Reading a nanobody interface on a bacterial cytoplasmic protein, substitution by substitution

The binder covers a mixed surface on its target: one face of a helix, the strands beside it, and a short loop. The middle is largely nonpolar, built from valine, isoleucine and methionine, while charged and polar residues sit among and around them. The target is a cytoplasmic protein from bacteria, possibly a single domain of it, and the binder is a nanobody. Everything said here about structure or binding comes from computer prediction; nothing has been measured.

Target sequence: MSEAEGKEKLQMSMDPNNLYREDIFTDFKVGRIRQLTPVRVDGGPDKNRKLVFIGETQVRISTNDIIPVQCDIDARNLMEAIEKFPEAVHLQMDRMVKEAQELKRQSESRIIVPGK
Starting nanobody: QVQLVESGGGLVQPGGSLRLSCAASGSVFSFSTMGWYRQAPGKQRELVAHISPSGSTKYADSVKGRFTISRDNAKNTVYLQMNSLKPEDTAVYYCNEKIEFGFGDPSSPSRESDSWGQGTQVTVSS

Computed backbone of the complex, before any changes:
Amino acid sequence: MSEAEGKEKLQMSMDPNNLYREDIFTDFKVGRIRQLTPVRVDGGPDKNRKLVFIGETQVRISTNDIIPVQCDIDARNLMEAIEKFPEAVHLQMDRMVKEAQELKRQSESRIIVPGK
Amino acid sequence: QVQLVESGGGLVQPGGSLRLSCAASGSVFSFSTMGWYRQAPGKQRELVAHISPSGSTKYADSVKGRFTISRDNAKNTVYLQMNSLKPEDTAVYYCNEKIEFGFGDPSSPSRESDSWGQGTQVTVSS
């Protein structure tokens, strides 16, 4: 993307004040944990911001269909994130189900014509 | 944490029909493979049928053509319609909820989480 084309540029500017170093931890069985360590532009630690943990797994719903599950884990360190991983995944799956049910309910409320 | 409650069992004559229901509470039912298993006295628990979250079904050879498994995700309920019942179908029927998690080979998931109901008796006798 060139500055010479001004009006057609994408809104993709990375925020140098919101940088993280990401480490990925996995046991190759239940999932992975992404640890986001806040850093300054020079790569050094940013002590004014807290670690962020994201849990990830995949749920098989058929031979060819897998649903990714991603959730925030409220933890201060990796061991705590590992301990909370199962509950965090479960809560996210519950939210995904409730959201799907609500969308279906809203759709059925607006469309009350059998067969179509 | 998940509770599975079976219902619909009873005594029926050979050739009769029954419909079993299993209601799940506090579960992530929509992500689960639901199954019916049965266990006769002195025998191992065996698979009768299961149905994936997307609706794919599988049946034991001994019940194929006579039993139909179905699910209603809005009601968190799985059903087993049993037709043309035989004395050898006599057993306690158990509902099972199974979720497969993991990162890895999709054909060999690393972990399963199982929940079982308390069972419902089906007796096929004159």

Numbers simply count along each chain as shown, not by an antibody scheme. On the target, the helix contributes V89, H90, M93, D94, M96 and V97, the strands include E56 to S62, I66 and I67, and the loop runs from F28 to G31. In the starting design, CDR1 places V28 on M93, and F31 on V59, I67, M93 and V97. In CDR2, P53 rests on I61. CDR3 does the most: E100 forms a salt bridge with R60, F101 lies on V59 and M93, and G102 and F103 make backbone hydrogen bonds to the strand and loop. Each round below is compared with the working design, the best one so far.

1. The substitution is P106Y, in CDR3. In the starting design P106 only grazes the target's R60. The change is expected to make little difference, and the working design stays as it was. Y106 lies against T26 and F28, S30 gains V97, and P109 gains Q58 and I66, but F101 loses V59. Perhaps the new contacts and the lost one roughly cancel.

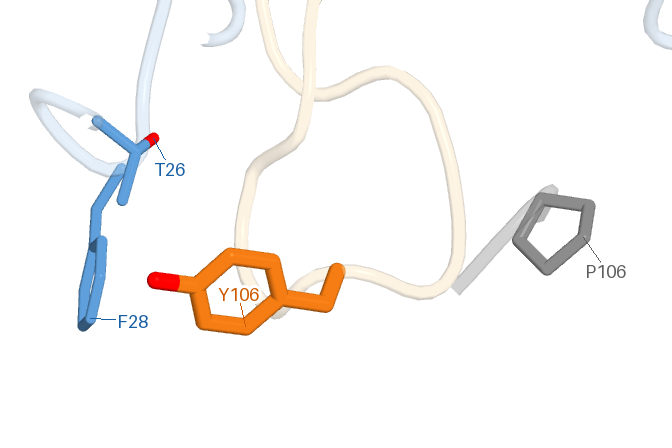
P106Y with target residues T26 and F28; the old side chain is gray, the new one orange and the target blue, with the old binder laid onto the new pose. In every panel, a dashed line is a polar contact in that particular model; the discussion ignores those that don't recur across predictions.

2. Round 2 makes the substitution F31I, in CDR1. F31 touches V59, I67, M93 and V97, bridging strand and helix. I31 is expected to hurt binding, so F31 stays. The model gives no reliable placement for the variant, so there are no new contacts to compare. A likely reason is size: isoleucine is smaller than phenylalanine and has no aromatic ring to spread over those nonpolar residues.

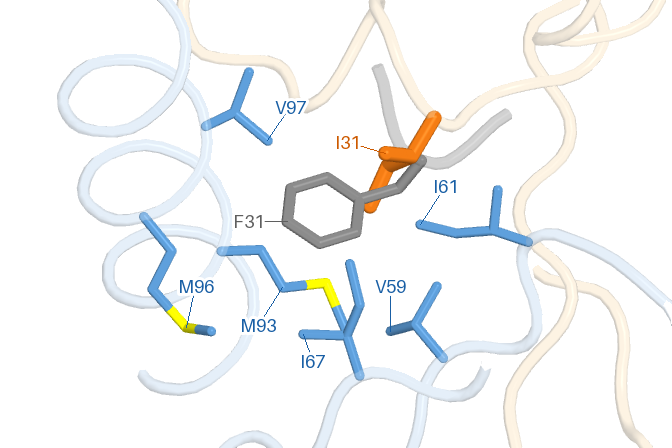
F31I with target residues V59, I61, I67, M93, M96 and V97.

3. Here the substitution is F103W, in CDR3. F103 pairs backbone to backbone with K29 through a hydrogen bond, and its side chain lies over G31, R32, T57 and Q58. W103 is expected to help, and it is carried forward. The backbone bond and all the earlier contacts remain, and E56 joins them. The larger aromatic side chain probably covers more of this strand and loop surface.

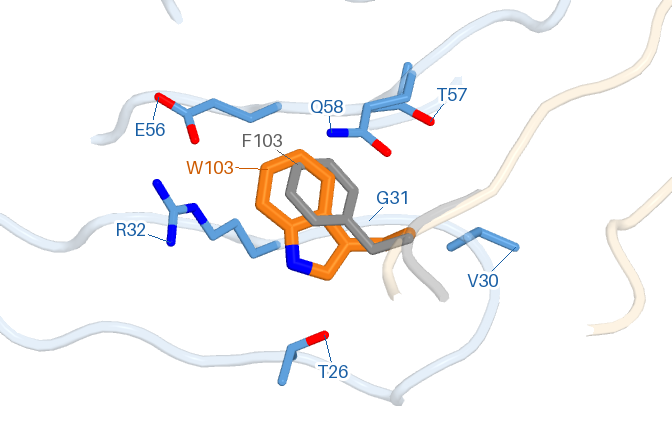
F103W with target residues T26, V30, G31, R32, E56, T57 and Q58.

4. Three substitutions come together: F31L, F101W and W103F. In the working design F31 now reaches M96 as well as V59, I67, M93 and V97; F101 touches V30 and V59; W103 has the contacts just described. The set is expected to hurt, and none of it is kept. L31 holds only M93 and V97, F103 gives up E56 and T57, W101 keeps the same two neighbors as F101, and I99 loses V59. Less nonpolar and aromatic coverage is a plausible cause, but the three effects can't be separated.

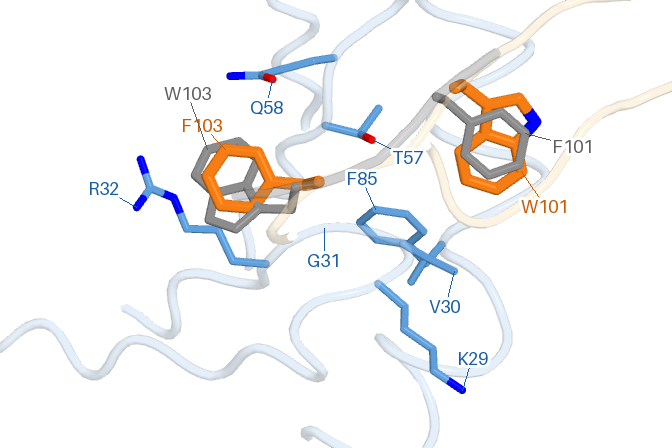
W103F and F101W with target residues K29, V30, G31, R32, T57, Q58 and F85.

5. The next set is F31I, P53T and G104L. F31 has its five nonpolar neighbors, P53 in CDR2 rests on I61, and G104 in CDR3 comes only lightly near Q58. Together they are expected to hurt, so the working design is unchanged. No dependable contacts can be read for any of the new residues. F31I alone is also predicted to be unfavorable in round 2, so the smaller side chain may contribute here; P53T and G104L remain unresolved.

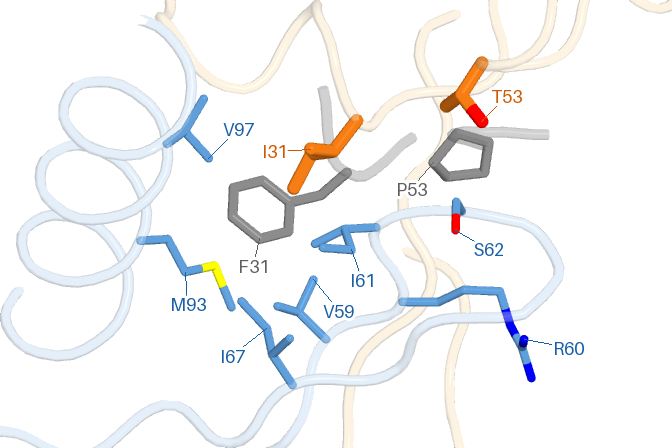
F31I and P53T with target residues V59, R60, I61, S62, I67, M93 and V97.

6. This round combines S52K, P53Y and I99V. S52 brushes I61, P53 packs against the same residue, and I99 in CDR3 lies on V59 and M93. The combination is expected to hurt badly and is dropped. The predicted pose is too uncertain to assign contacts to K52, Y53 or V99, so the contacts can't say which substitution matters most, or why.

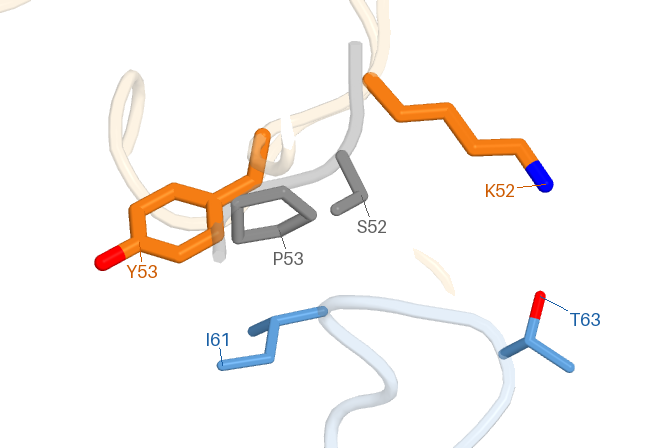
P53Y and S52K with target residues I61 and T63.

7. F31S and F101G are made together. F31 spans V59, I67, M93, M96 and V97, while F101 lies against V30 and V59. The pair is expected to hurt by a large margin, and both phenylalanines stay. Neither new residue has a trustworthy position at the interface. The likely reason is lost nonpolar surface, since serine is small and polar and glycine has no side chain, though the pair doesn't show how the damage divides.

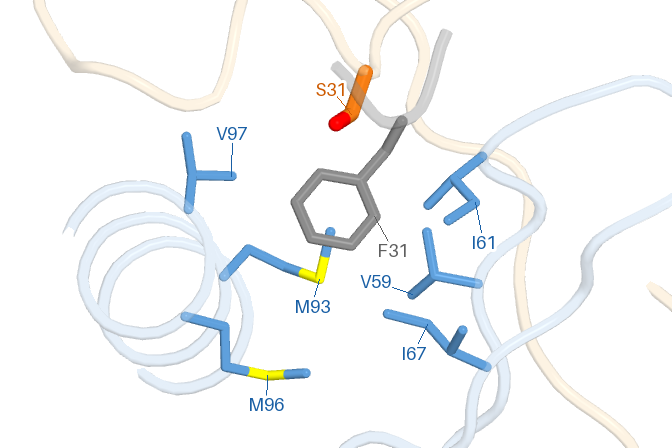
F31S with target residues V59, I61, I67, M93, M96 and V97.

8. V28L and P106W arrive as a pair. V28 touches M93 on the helix; P106, in the current working design, makes a backbone hydrogen bond to R60 and packs on I66. The pair is expected to help, and both are carried forward. L28 now meets H90, M93 and D94. W106 bonds to Q58 and covers Q58, V59, R60 and I66, a different patch from the one Y106 reached in round 1. S54 gains a backbone pairing with I61, while I99 loses V59. The larger side chains probably add contact area, but their shares are unknown.

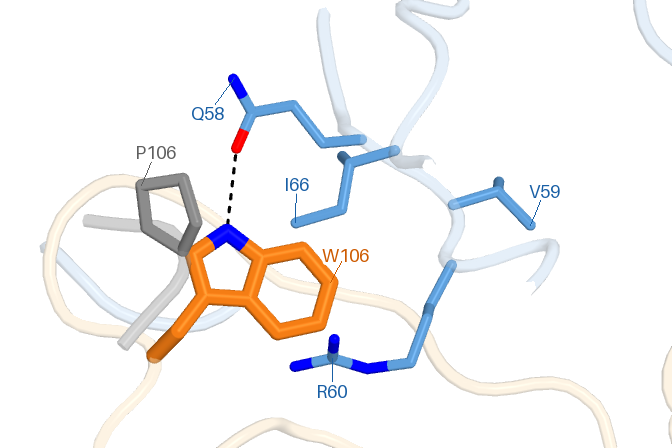
P106W with target residues Q58, V59, R60 and I66, the old binder laid onto the new pose.

9. S108F is a single substitution in CDR3. S108 has no lasting contact with the target. F108 is expected to leave binding about where it was, and it isn't adopted. The new ring packs on F28, and S52 gains a hydrogen bond to the backbone of I61. One added aromatic contact may simply be too little to shift the prediction.

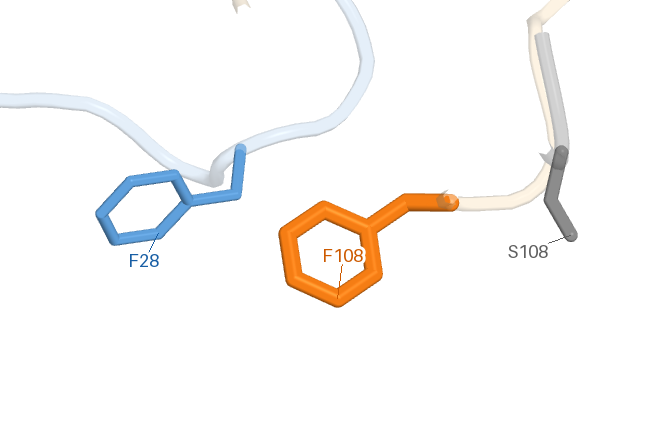
S108F with target residue F28.

10. Now S30M, S54T and S108F are combined. S30 sits close to V97 without much contact, S54 hydrogen-bonds to I61 through both its backbone and its side chain, and S108 is free of the target. The predicted effect is close to nil, and the working design carries on unchanged. M30 packs on V97 and A100, T54 on I61 and S62, and F108 on F28. However, both S54 hydrogen bonds disappear and L28 loses D94, so added packing may be offset by lost polar contacts.

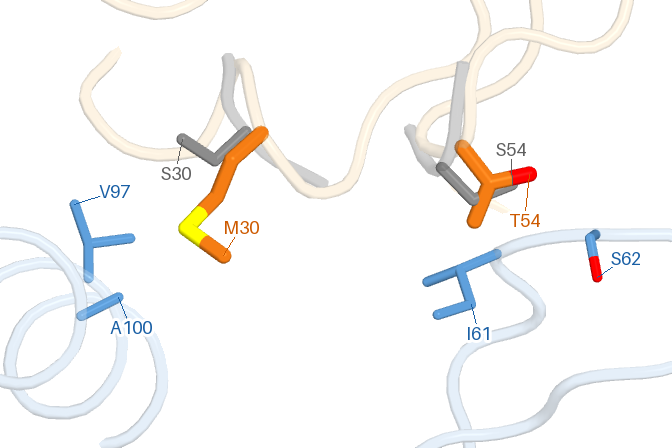
S54T and S30M with target residues I61, S62, V97 and A100.

11. S54T and S108F appear again, this time with R111T. S54 has its two hydrogen bonds to I61, while S108 and R111 make no steady contact in the working design. This set is expected to help, and all three substitutions are carried forward. T54 keeps the side-chain bond to the backbone of I61 and packs on I61 and S62, though the backbone pairing goes. F108 packs on K29, T111 touches nothing, and F31 loses I67. Threonine's hydroxyl plus its extra methyl group may suit this spot, but no single substitution can take the credit.

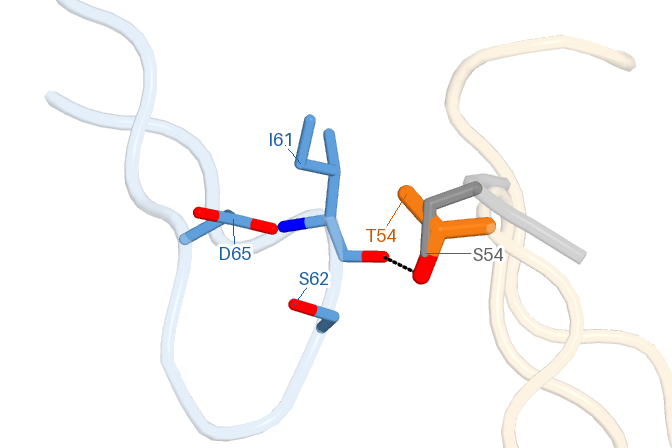
S54T with target residues I61, S62 and D65.

12. The substitutions are I99V and S113E. I99 now makes only light contact with V59 and M93, and S113 makes none. The pair is expected to hurt, so I99 and S113 stay. V99 has the same light contacts, E113 still reaches nothing, S27 gains D94, and F31 gains V59 and I67. These contacts don't account for the result.

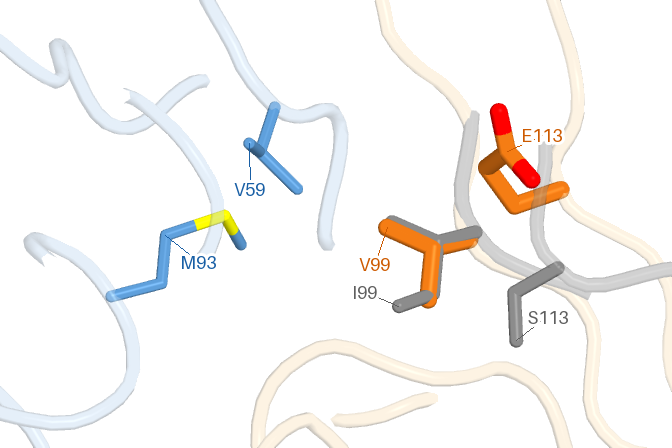
I99V and S113E with target residues V59 and M93.

13. S52L is tried alone in CDR2. S52 lies near I61 and S62 with little real contact. No clear change is expected, and S52 is retained. L52 packs on S62, a modest gain that fits the result: a nonpolar side chain has little to win from a small polar neighbor.

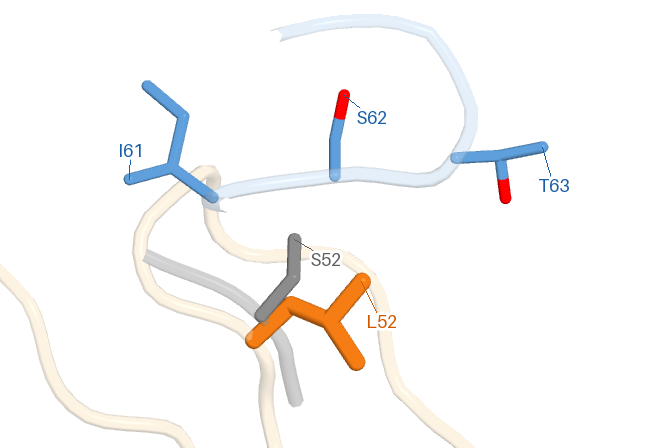
S52L with target residues I61, S62 and T63.

14. This set is S52G, T54S and I99V. S52 skims I61 and S62; T54 bonds to the backbone of I61 and packs on both residues; I99 lightly touches V59 and M93. Together they are expected to hurt, and the working design keeps all three original residues. G52 has no steady contact, S54 drops its hydrogen bond and most of its packing, and V99 keeps only a faint contact with V59, although F31 gains V59. Weaker contact along I61 and S62 may be part of the cause, but the set doesn't isolate it.

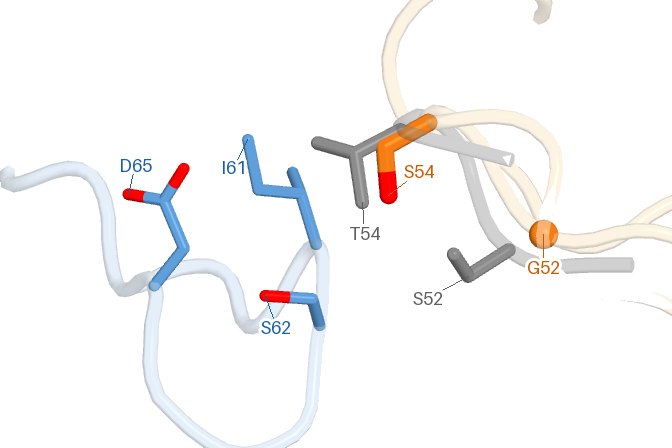
T54S and S52G with target residues I61, S62 and D65.

15. W103H changes one CDR3 residue. W103 pairs with the backbone of K29 and covers G31, R32, E56, T57 and Q58. Histidine is expected to hurt, so tryptophan remains. H103 packs on F28, K29 and G31, without the backbone bond or the strand contacts. F31 gains V59 and I67, and G102 gains a backbone bond to T57, while T54 loses S62. Histidine's smaller, more polar ring probably covers this surface less well.

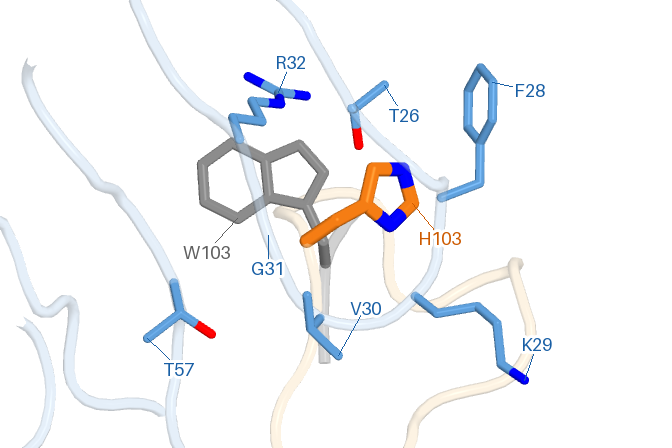
W103H with target residues T26, F28, K29, V30, G31, R32 and T57.

16. F108Y adds a hydroxyl group to the CDR3 ring. F108 packs on K29. The prediction barely distinguishes the two, and F108 stays in the working design. Y108 packs on K29 as well, and T54 loses S62. Keeping the aromatic ring may be enough to keep the contact, with no new hydrogen bond seen for the hydroxyl.

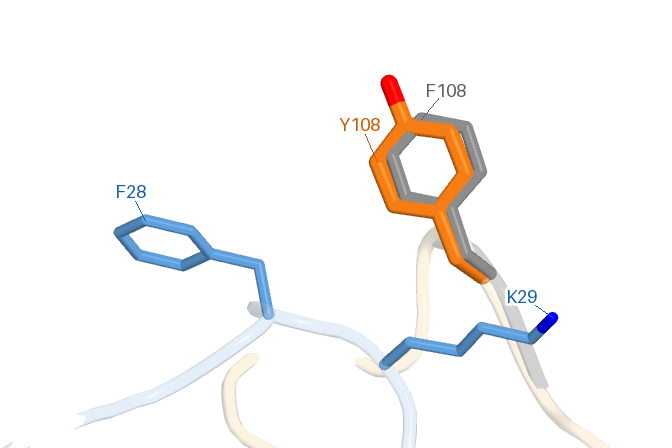
F108Y with target residues F28 and K29.

The best design overall is therefore the one from round 11, with V28L, S54T, F103W, P106W, S108F and R111T relative to the start.

Final nanobody: QVQLVESGGGLVQPGGSLRLSCAASGSLFSFSTMGWYRQAPGKQRELVAHISPTGSTKYADSVKGRFTISRDNAKNTVYLQMNSLKPEDTAVYYCNEKIEFGWGDWSFPSTESDSWGQGTQVTVSS

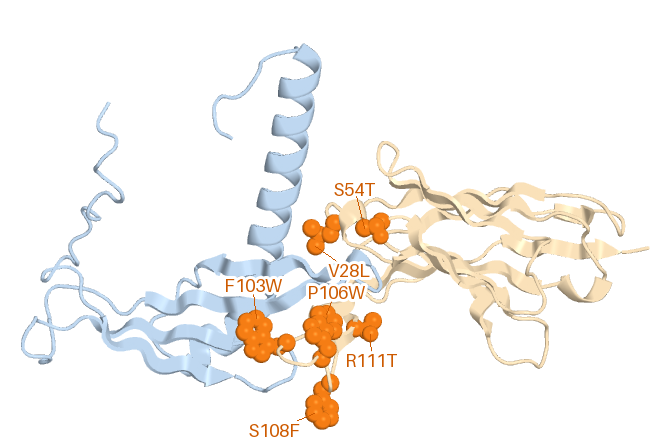
The whole final complex, target pale blue and binder pale orange, with the side chains that differ from the start as orange spheres.

It is predicted to be a large improvement over the starting design, with moderate confidence in the modelled interface.

What does this target want from a binder? The predictions favor a broad aromatic residue at 103, over G31, R32, E56, T57 and Q58. Tryptophan is preferred to phenylalanine and to histidine in single substitutions. They also favor phenylalanine at 31, facing M93, M96 and V97 on the helix. Isoleucine alone is unfavorable there, and the sets containing leucine or serine also do worse.

Other preferences are less certain. Leucine at 28 and tryptophan at 106 came in together, so either could be doing more of the work. Threonine at 54 suits I61 and S62 in the final model, but its benefit was never isolated. An aromatic residue at 108 can reach K29 or F28, yet phenylalanine alone made little difference. E100, which pairs its charge with R60, and G102, which bonds through its backbone to Q58, were never varied; keeping them is the cautious choice.

What to avoid, on these predictions, is shrinking the side chain at 31 or putting a smaller, more polar ring at 103. Be wary of I99V too: it appears in three unfavorable sets, though never alone. Replacing P53 or F101 also carries risk, but those substitutions were only tested in company. Position 52 accepts leucine without clear gain, so effort is better spent on the broad contacts to the helix, strands and loop.